Client: A phenylalanine sits at the start of a helix on my target, a peroxiredoxin from Bacillales, and my 64-residue minibinder lies across it.

The target: MSREQAPDFCLPTLNKDQTVCLHDLRGKAVLLSFWVTWCPSCQADLPKKEVFARSLDASRFAFYTINVTGREADPDRVEPFIREHGYRFPVLLDHGRSTYDAYEISSVPTSVLINPEGRIVGRYGEETPFTDVIQDLGRLLG

The starting binder: MTKREVKRLMRRRLKRLKKRRGMSDEQYEMMYEMMSALMDEMDAEEGEEEMEELLEILALMMKN

Consultant: That is the target's Phe130, in a greasy patch with Val51, Phe52 and Ile134, bordered by Lys48, Arg54 and Asp57. Every structure and outcome here comes from prediction, with nothing measured at the bench. Each round is compared with the baseline, the best design so far.

Client: First, Met34→Val + Lys63→Phe. The binder's Met34 packs on the target's Val51, Phe52 and Phe130, and its Lys63 on the target's Leu56 and Asp57.

Consultant: Predicted affinity falls, and no reliable pose emerges. Valine may be too short to reach the aromatic rings, though either change could be responsible.

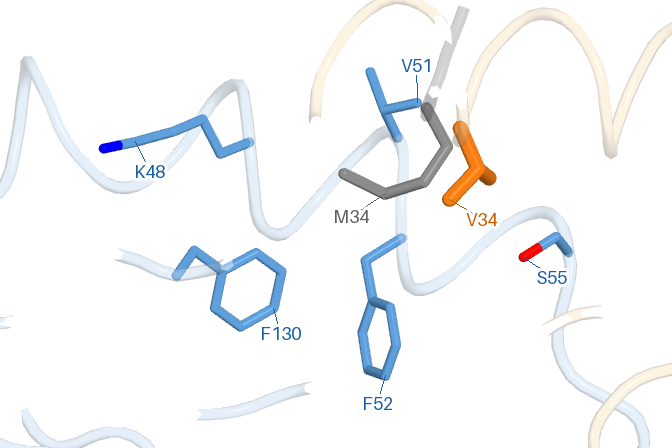
Met34→Val, old side chain gray and new orange, with target residues including Val51, Phe52 and Phe130 in blue. In every panel, a dashed line is a polar contact in that particular model; the text goes by what most predictions agree on, which may be fewer bonds.

Client: Glu41→His + Ile57→Trp? The binder's Glu41 salt-bridges the target's Lys48, packs on Pro129, Phe130 and Thr131, and hydrogen-bonds to the backbone of the last two. Its Ile57 touches the target's Ile134, Gln135 and Gly138.

Consultant: Computed binding goes down sharply, with no trustworthy placement. Histidine lacks the negative charge, and tryptophan may crowd the target's helix.

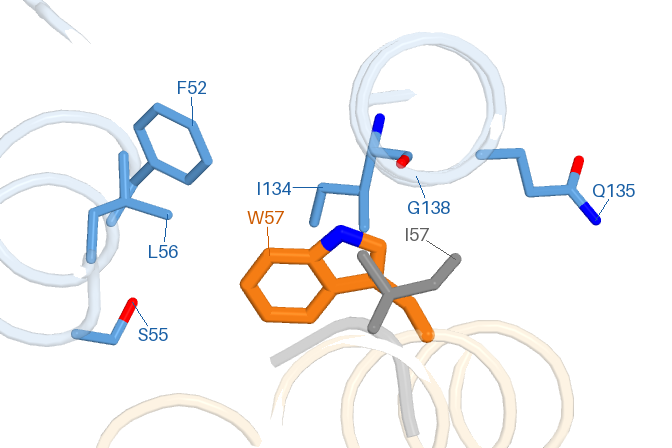
Ile57→Trp near the target's Ile134, Gln135 and Gly138.

Client: And Glu41→Asp + Ile57→Val, shortening those same side chains?

Consultant: That is expected to be a weaker binder, and its pose is uncertain. The chemistry is preserved, so reach probably matters at one position or both.

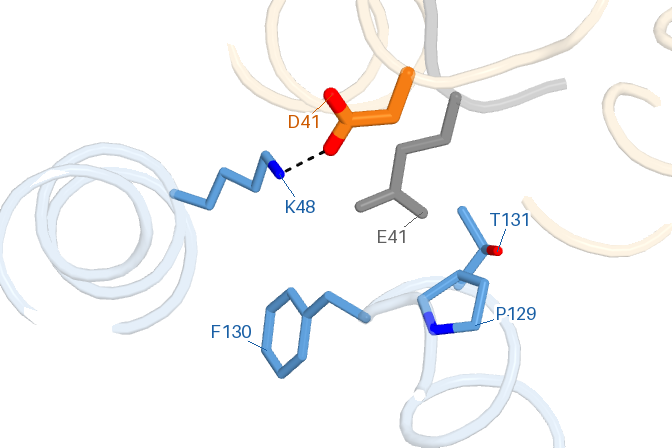
Glu41→Asp with the target's Lys48, Phe130 and Thr131.

Client: Next is Glu41→Arg + Glu53→Phe. The binder's Glu53 hydrogen-bonds to the target's Gln135.

Consultant: It is far inferior by the score and has no dependable pose. Arginine would bring positive charge beside the target's Lys48, and phenylalanine cannot keep that hydrogen bond.

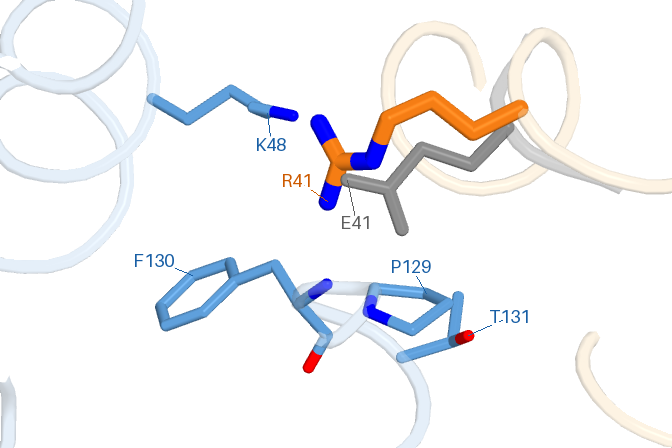
Glu41→Arg, overlaid on the earlier pose, near the target's Lys48 and Phe130.

Client: Leu38→Asp + Glu53→Lys? The binder's Leu38 rests on the target's Phe130, Thr131 and Ile134.

Consultant: Predicted affinity falls, and the docking is unresolved. Burying a charge against that greasy patch is plausibly costly, but the lysine may contribute.

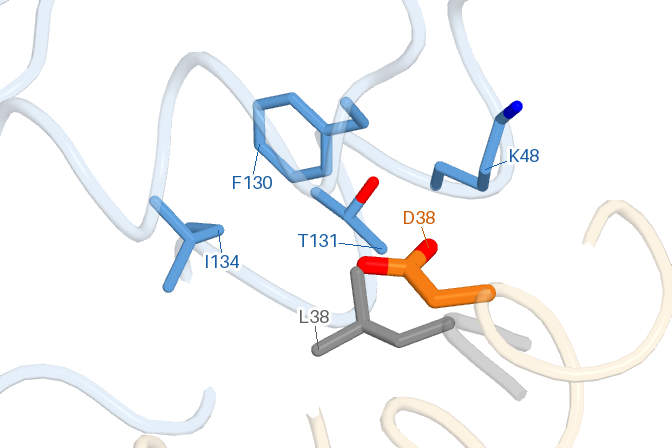
Leu38→Asp, overlaid on the earlier pose, by the target's Phe130, Thr131 and Ile134.

Client: What about Glu41→Leu + Glu53→Asp, at the glutamates facing the target's Lys48 and Gln135?

Consultant: Expect a much weaker binder, with no convincing placement. Leucine's side chain forms neither salt bridges nor hydrogen bonds, and aspartate may fall short of Gln135.

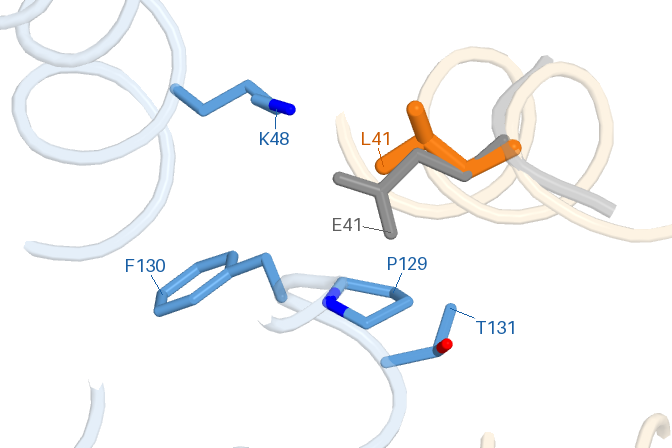
Glu41→Leu, overlaid on the earlier pose, near the target's Lys48, Phe130 and Thr131.

Client: Glu46→Gln? That binder residue has no steady target contact.

Consultant: Computed binding is essentially unchanged. Glutamine finds no lasting partner either, and the binder's Lys63 slips off the target's Asp57 at no evident cost.

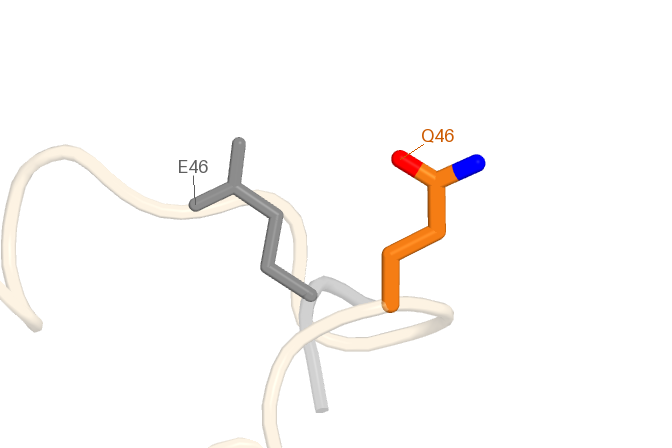
Glu46→Gln, with no target residue near enough to draw.

Client: Ala37→Ile? The binder's alanine only grazes the target's Lys48.

Consultant: Predicted affinity rises, making this the baseline. Isoleucine packs on the target's Lys48 and Val51, probably filling space that alanine leaves empty. The binder's Leu54 loses touch with the target's Thr131.

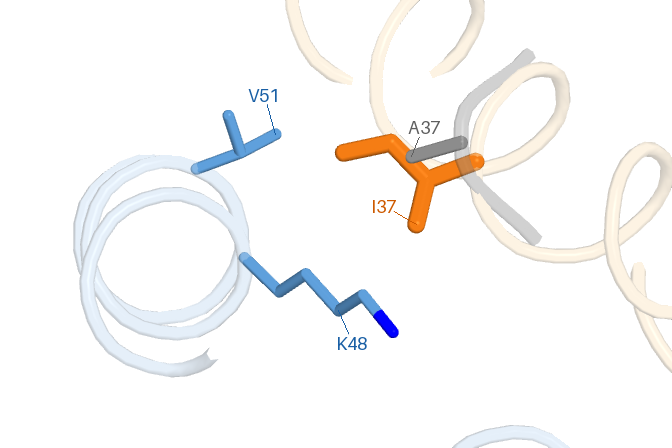
Ala37→Ile beside the target's Lys48 and Val51.

Client: Now Met61→Ile + Met62→Thr. In this baseline the binder's Met61 packs on the target's Phe52 and shares a backbone hydrogen bond with Asp57. Its Met62 just brushes the target's Ser55 and Asp57.

Consultant: The pair is superior by the score, and both carry forward. Ile61 keeps the backbone bond and meets the target's Phe61, while Thr62 packs on Ser55. The binder's Lys63 gains hydrogen bonds to the backbone of the target's Arg54 and Ser55, though its Met30 leaves Arg54. The binder's tail seems better seated, but neither change can take the credit alone.

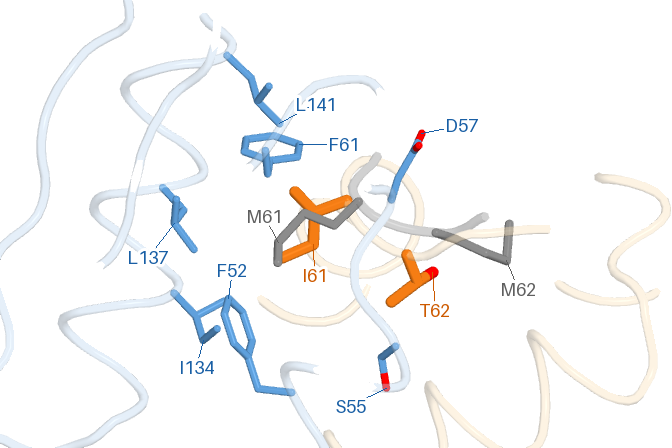
Met61→Ile + Met62→Thr near the target's Phe52, Ser55, Asp57 and Phe61.

Client: Lys63→Gln, then? Besides those new bonds, the lysine packs on the target's Asp57.

Consultant: Computed binding goes down. Glutamine scarcely reaches Asp57, both hydrogen bonds go, and the binder's Glu33 loses its salt bridge to the target's Arg54. New contacts elsewhere evidently don't compensate. A long, positive side chain may suit this spot beside an aspartate.

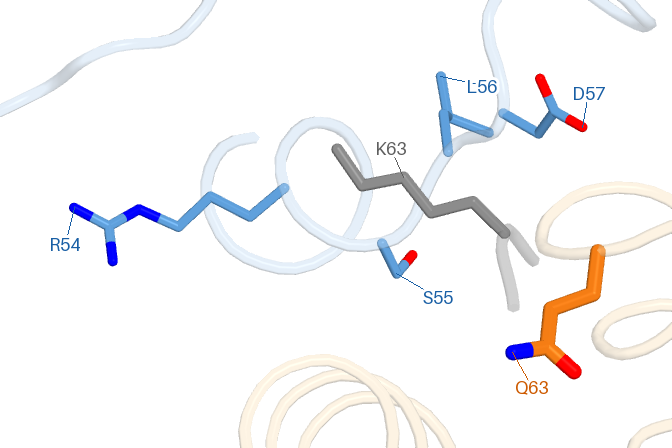
Lys63→Gln with the target's Arg54, Ser55 and Asp57.

Client: Glu41→Asp + Ile57→Phe? The glutamate still holds the target's Lys48 and the Phe130 and Thr131 backbone, and the isoleucine lies on Ile134, Gln135 and Gly138.

Consultant: Predicted affinity falls steeply. Aspartate keeps the salt bridge but loses the backbone bonds and packing, suggesting that charge alone is insufficient. Phenylalanine trades the target's Ile134 for Arg139, and the binder's Glu53 releases the target's Gln135, so the blame may be shared.

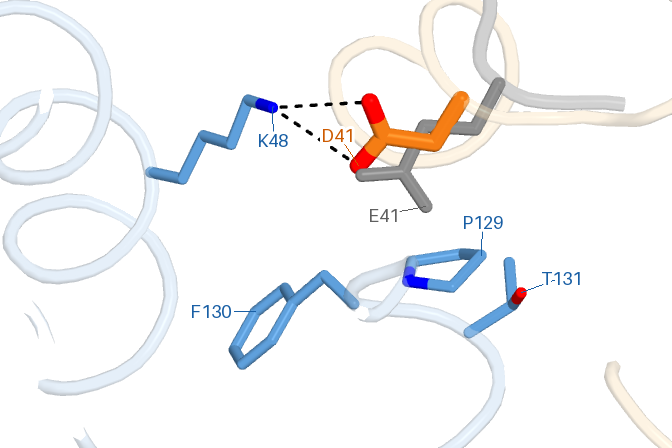
Glu41→Asp facing the target's Lys48, Pro129, Phe130 and Thr131.

Client: Glu45→Asp, at a binder position without a lasting target partner?

Consultant: The two are about level by the score, so the baseline stands. Aspartate also stays clear of the target, although the binder's Lys63 adds packing on the target's Ser55.

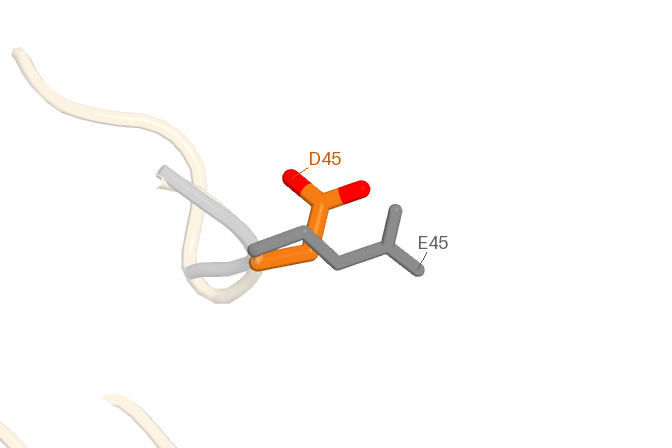
Glu45→Asp, with no target residue close enough to show.

Client: Leu54→Ile + Ile61→Leu? The binder's Leu54 touches the target's Ile134, and its Ile61 the target's Phe61 and the Asp57 backbone.

Consultant: This is expected to be a far weaker binder. Ile54 adds the target's Thr131 and Gln135, and Leu61 swaps Phe61 for Leu137 and Leu141. Meanwhile the binder's Glu41 loses its packing on the target's Pro129 and Phe130 and its bond to the Thr131 backbone. The new shapes may nudge that glutamate out of position.

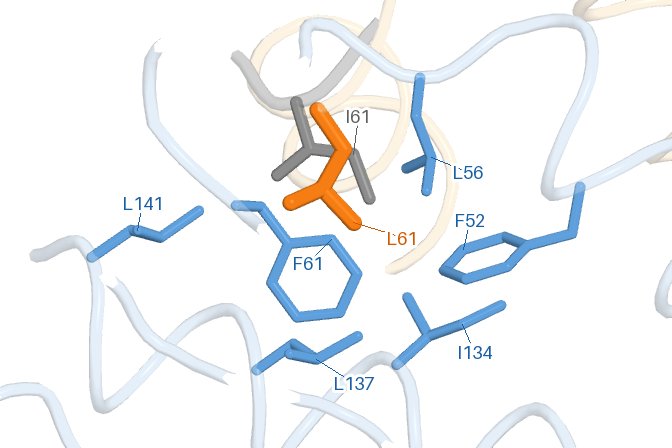
Ile61→Leu among the target's Phe61, Leu137 and Leu141.

Client: Leu38→Tyr + Thr62→Asn? The leucine sits on the target's Phe130, Thr131 and Ile134, and the threonine on Ser55.

Consultant: Computed binding goes down a long way, leaving no credible pose. Tyrosine may be too bulky and polar for the leucine's place, but asparagine's share is unknown.

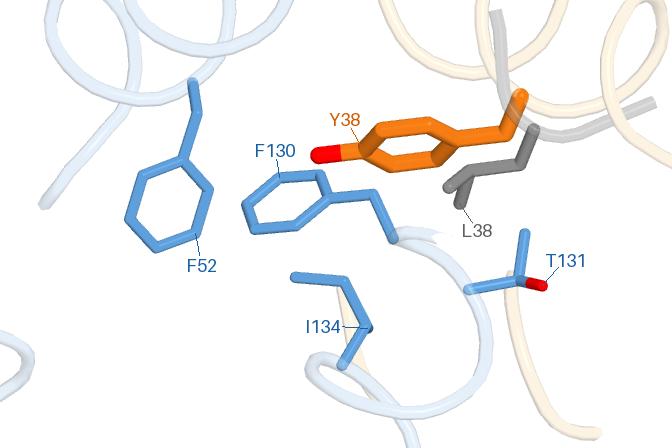
Leu38→Tyr near the target's Phe130, Thr131 and Ile134.

Client: Met30→Leu + Glu50→Met? The binder's Met30 now packs on the target's Ser55, while its Glu50 hardly reaches the target's Thr131 and Gln135.

Consultant: Predicted affinity rises, and both join the baseline. Leu30 covers the target's Arg54 and Ser55, and Met50 packs on Gln135. The target's Thr131 gains another hydrogen bond from the binder's Glu41 and packing from its Met42 and Leu54. That closer fit plausibly outweighs losing the binder's Glu33 salt bridge and Leu54's contact with the target's Ile134.

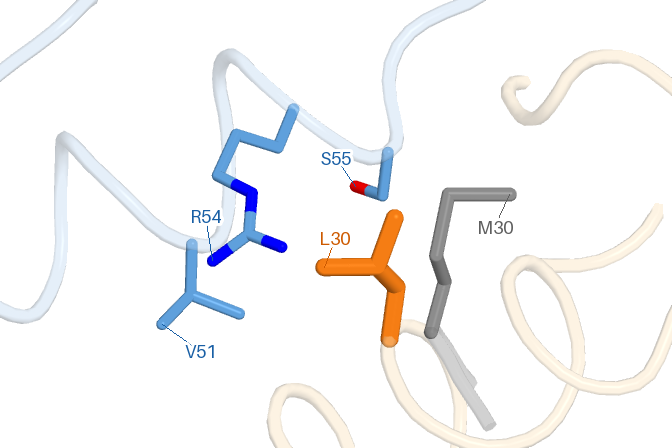
Met30→Leu with the target's Val51, Arg54 and Ser55.

Client: Glu41→Val by itself? The glutamate engages the target's Lys48, Pro129, Phe130 and Thr131.

Consultant: It is inferior by the score. Valine only skims Lys48 and Thr131, and the return of the binder's Glu33 salt bridge doesn't rescue it. This isolates position 41. Backbone NH groups at the start of a helix welcome a carboxylate, and glutamate seems long enough to serve both them and the lysine.

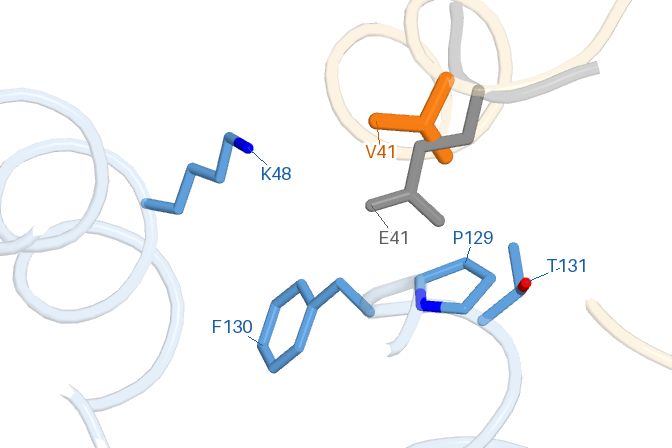
Glu41→Val beside the target's Lys48, Phe130 and Thr131.

Client: Thr62→Met, where the threonine packs on the target's Ser55?

Consultant: Computed binding holds about steady, and threonine stays. Methionine makes the same contact, hinting that Ile61 mattered more in the earlier pair.

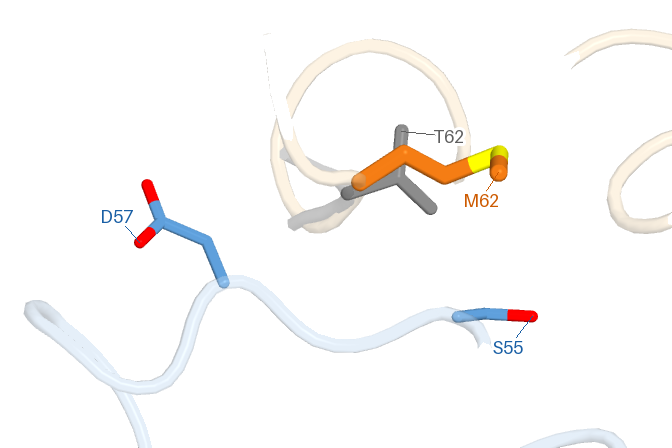
Thr62→Met near the target's Ser55 and Asp57.

Client: Thr2→Ser? That binder residue has no regular contact with the target.

Consultant: Predicted affinity hardly moves, so the baseline is kept. Serine likewise stays out of the interface.

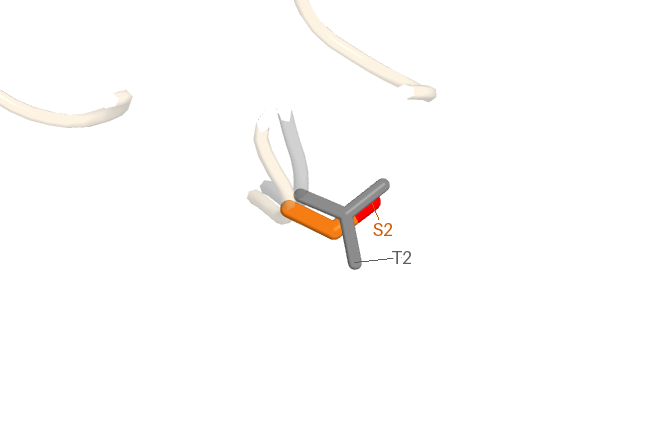
Thr2→Ser, with no target residue within drawing range.

Client: Glu41→Ser + Ile61→Leu? The glutamate has its salt bridge and hydrogen bonds, and the isoleucine meets the target's Phe61 and Asp57.

Consultant: A much weaker binder is expected. Serine retains only a faint touch on the target's Thr131. Leu61 keeps isoleucine's contacts and adds the target's Leu56 and Leu141, while the binder's Leu60 leaves Leu141. Losing glutamate is the likeliest cause, though leucine is never tested alone.

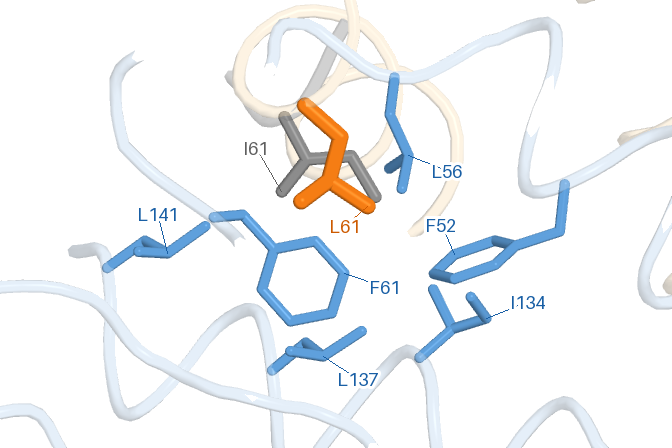
Ile61→Leu near the target's Leu56, Phe61 and Leu141.

Client: Which design is best overall?

Consultant: The one carrying Met30→Leu + Ala37→Ile + Glu50→Met + Met61→Ile + Met62→Thr. It is far superior to the start by the score, with a confidently predicted interface.

Its sequence: MTKREVKRLMRRRLKRLKKRRGMSDEQYELMYEMMSILMDEMDAEEGEEMMEELLEILALITKN

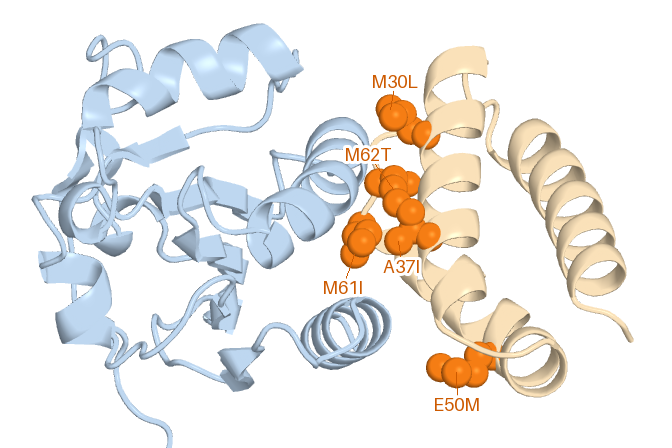
The final complex, target pale blue and binder pale orange, with side chains that differ from the start as orange spheres.

Client: So what does this target want from a binder?

Consultant: The predictions favor glutamate at binder position 41, linking the target's Lys48 to the Phe130 and Thr131 backbone. Around it they favor nonpolar, non-aromatic side chains: Met34, Ile37, Leu38 and Ile57 over the target's Val51, Phe52, Phe130 and Ile134. At the edges they prefer Lys63 by the target's Asp57 and, on evidence from paired changes, Leu30 on Arg54 and Ser55, Met50 on Gln135 and Ile61 on Phe61. Binder positions 2, 45, 46 and 62 tolerate the substitutions tried.

They argue against replacing Glu41 or swapping Lys63 for glutamine. Less certainly, since these changes come in pairs, avoid charge or aromatic bulk at 38, aromatics at 57, shorter side chains at 34 and 57, and leucine at 61.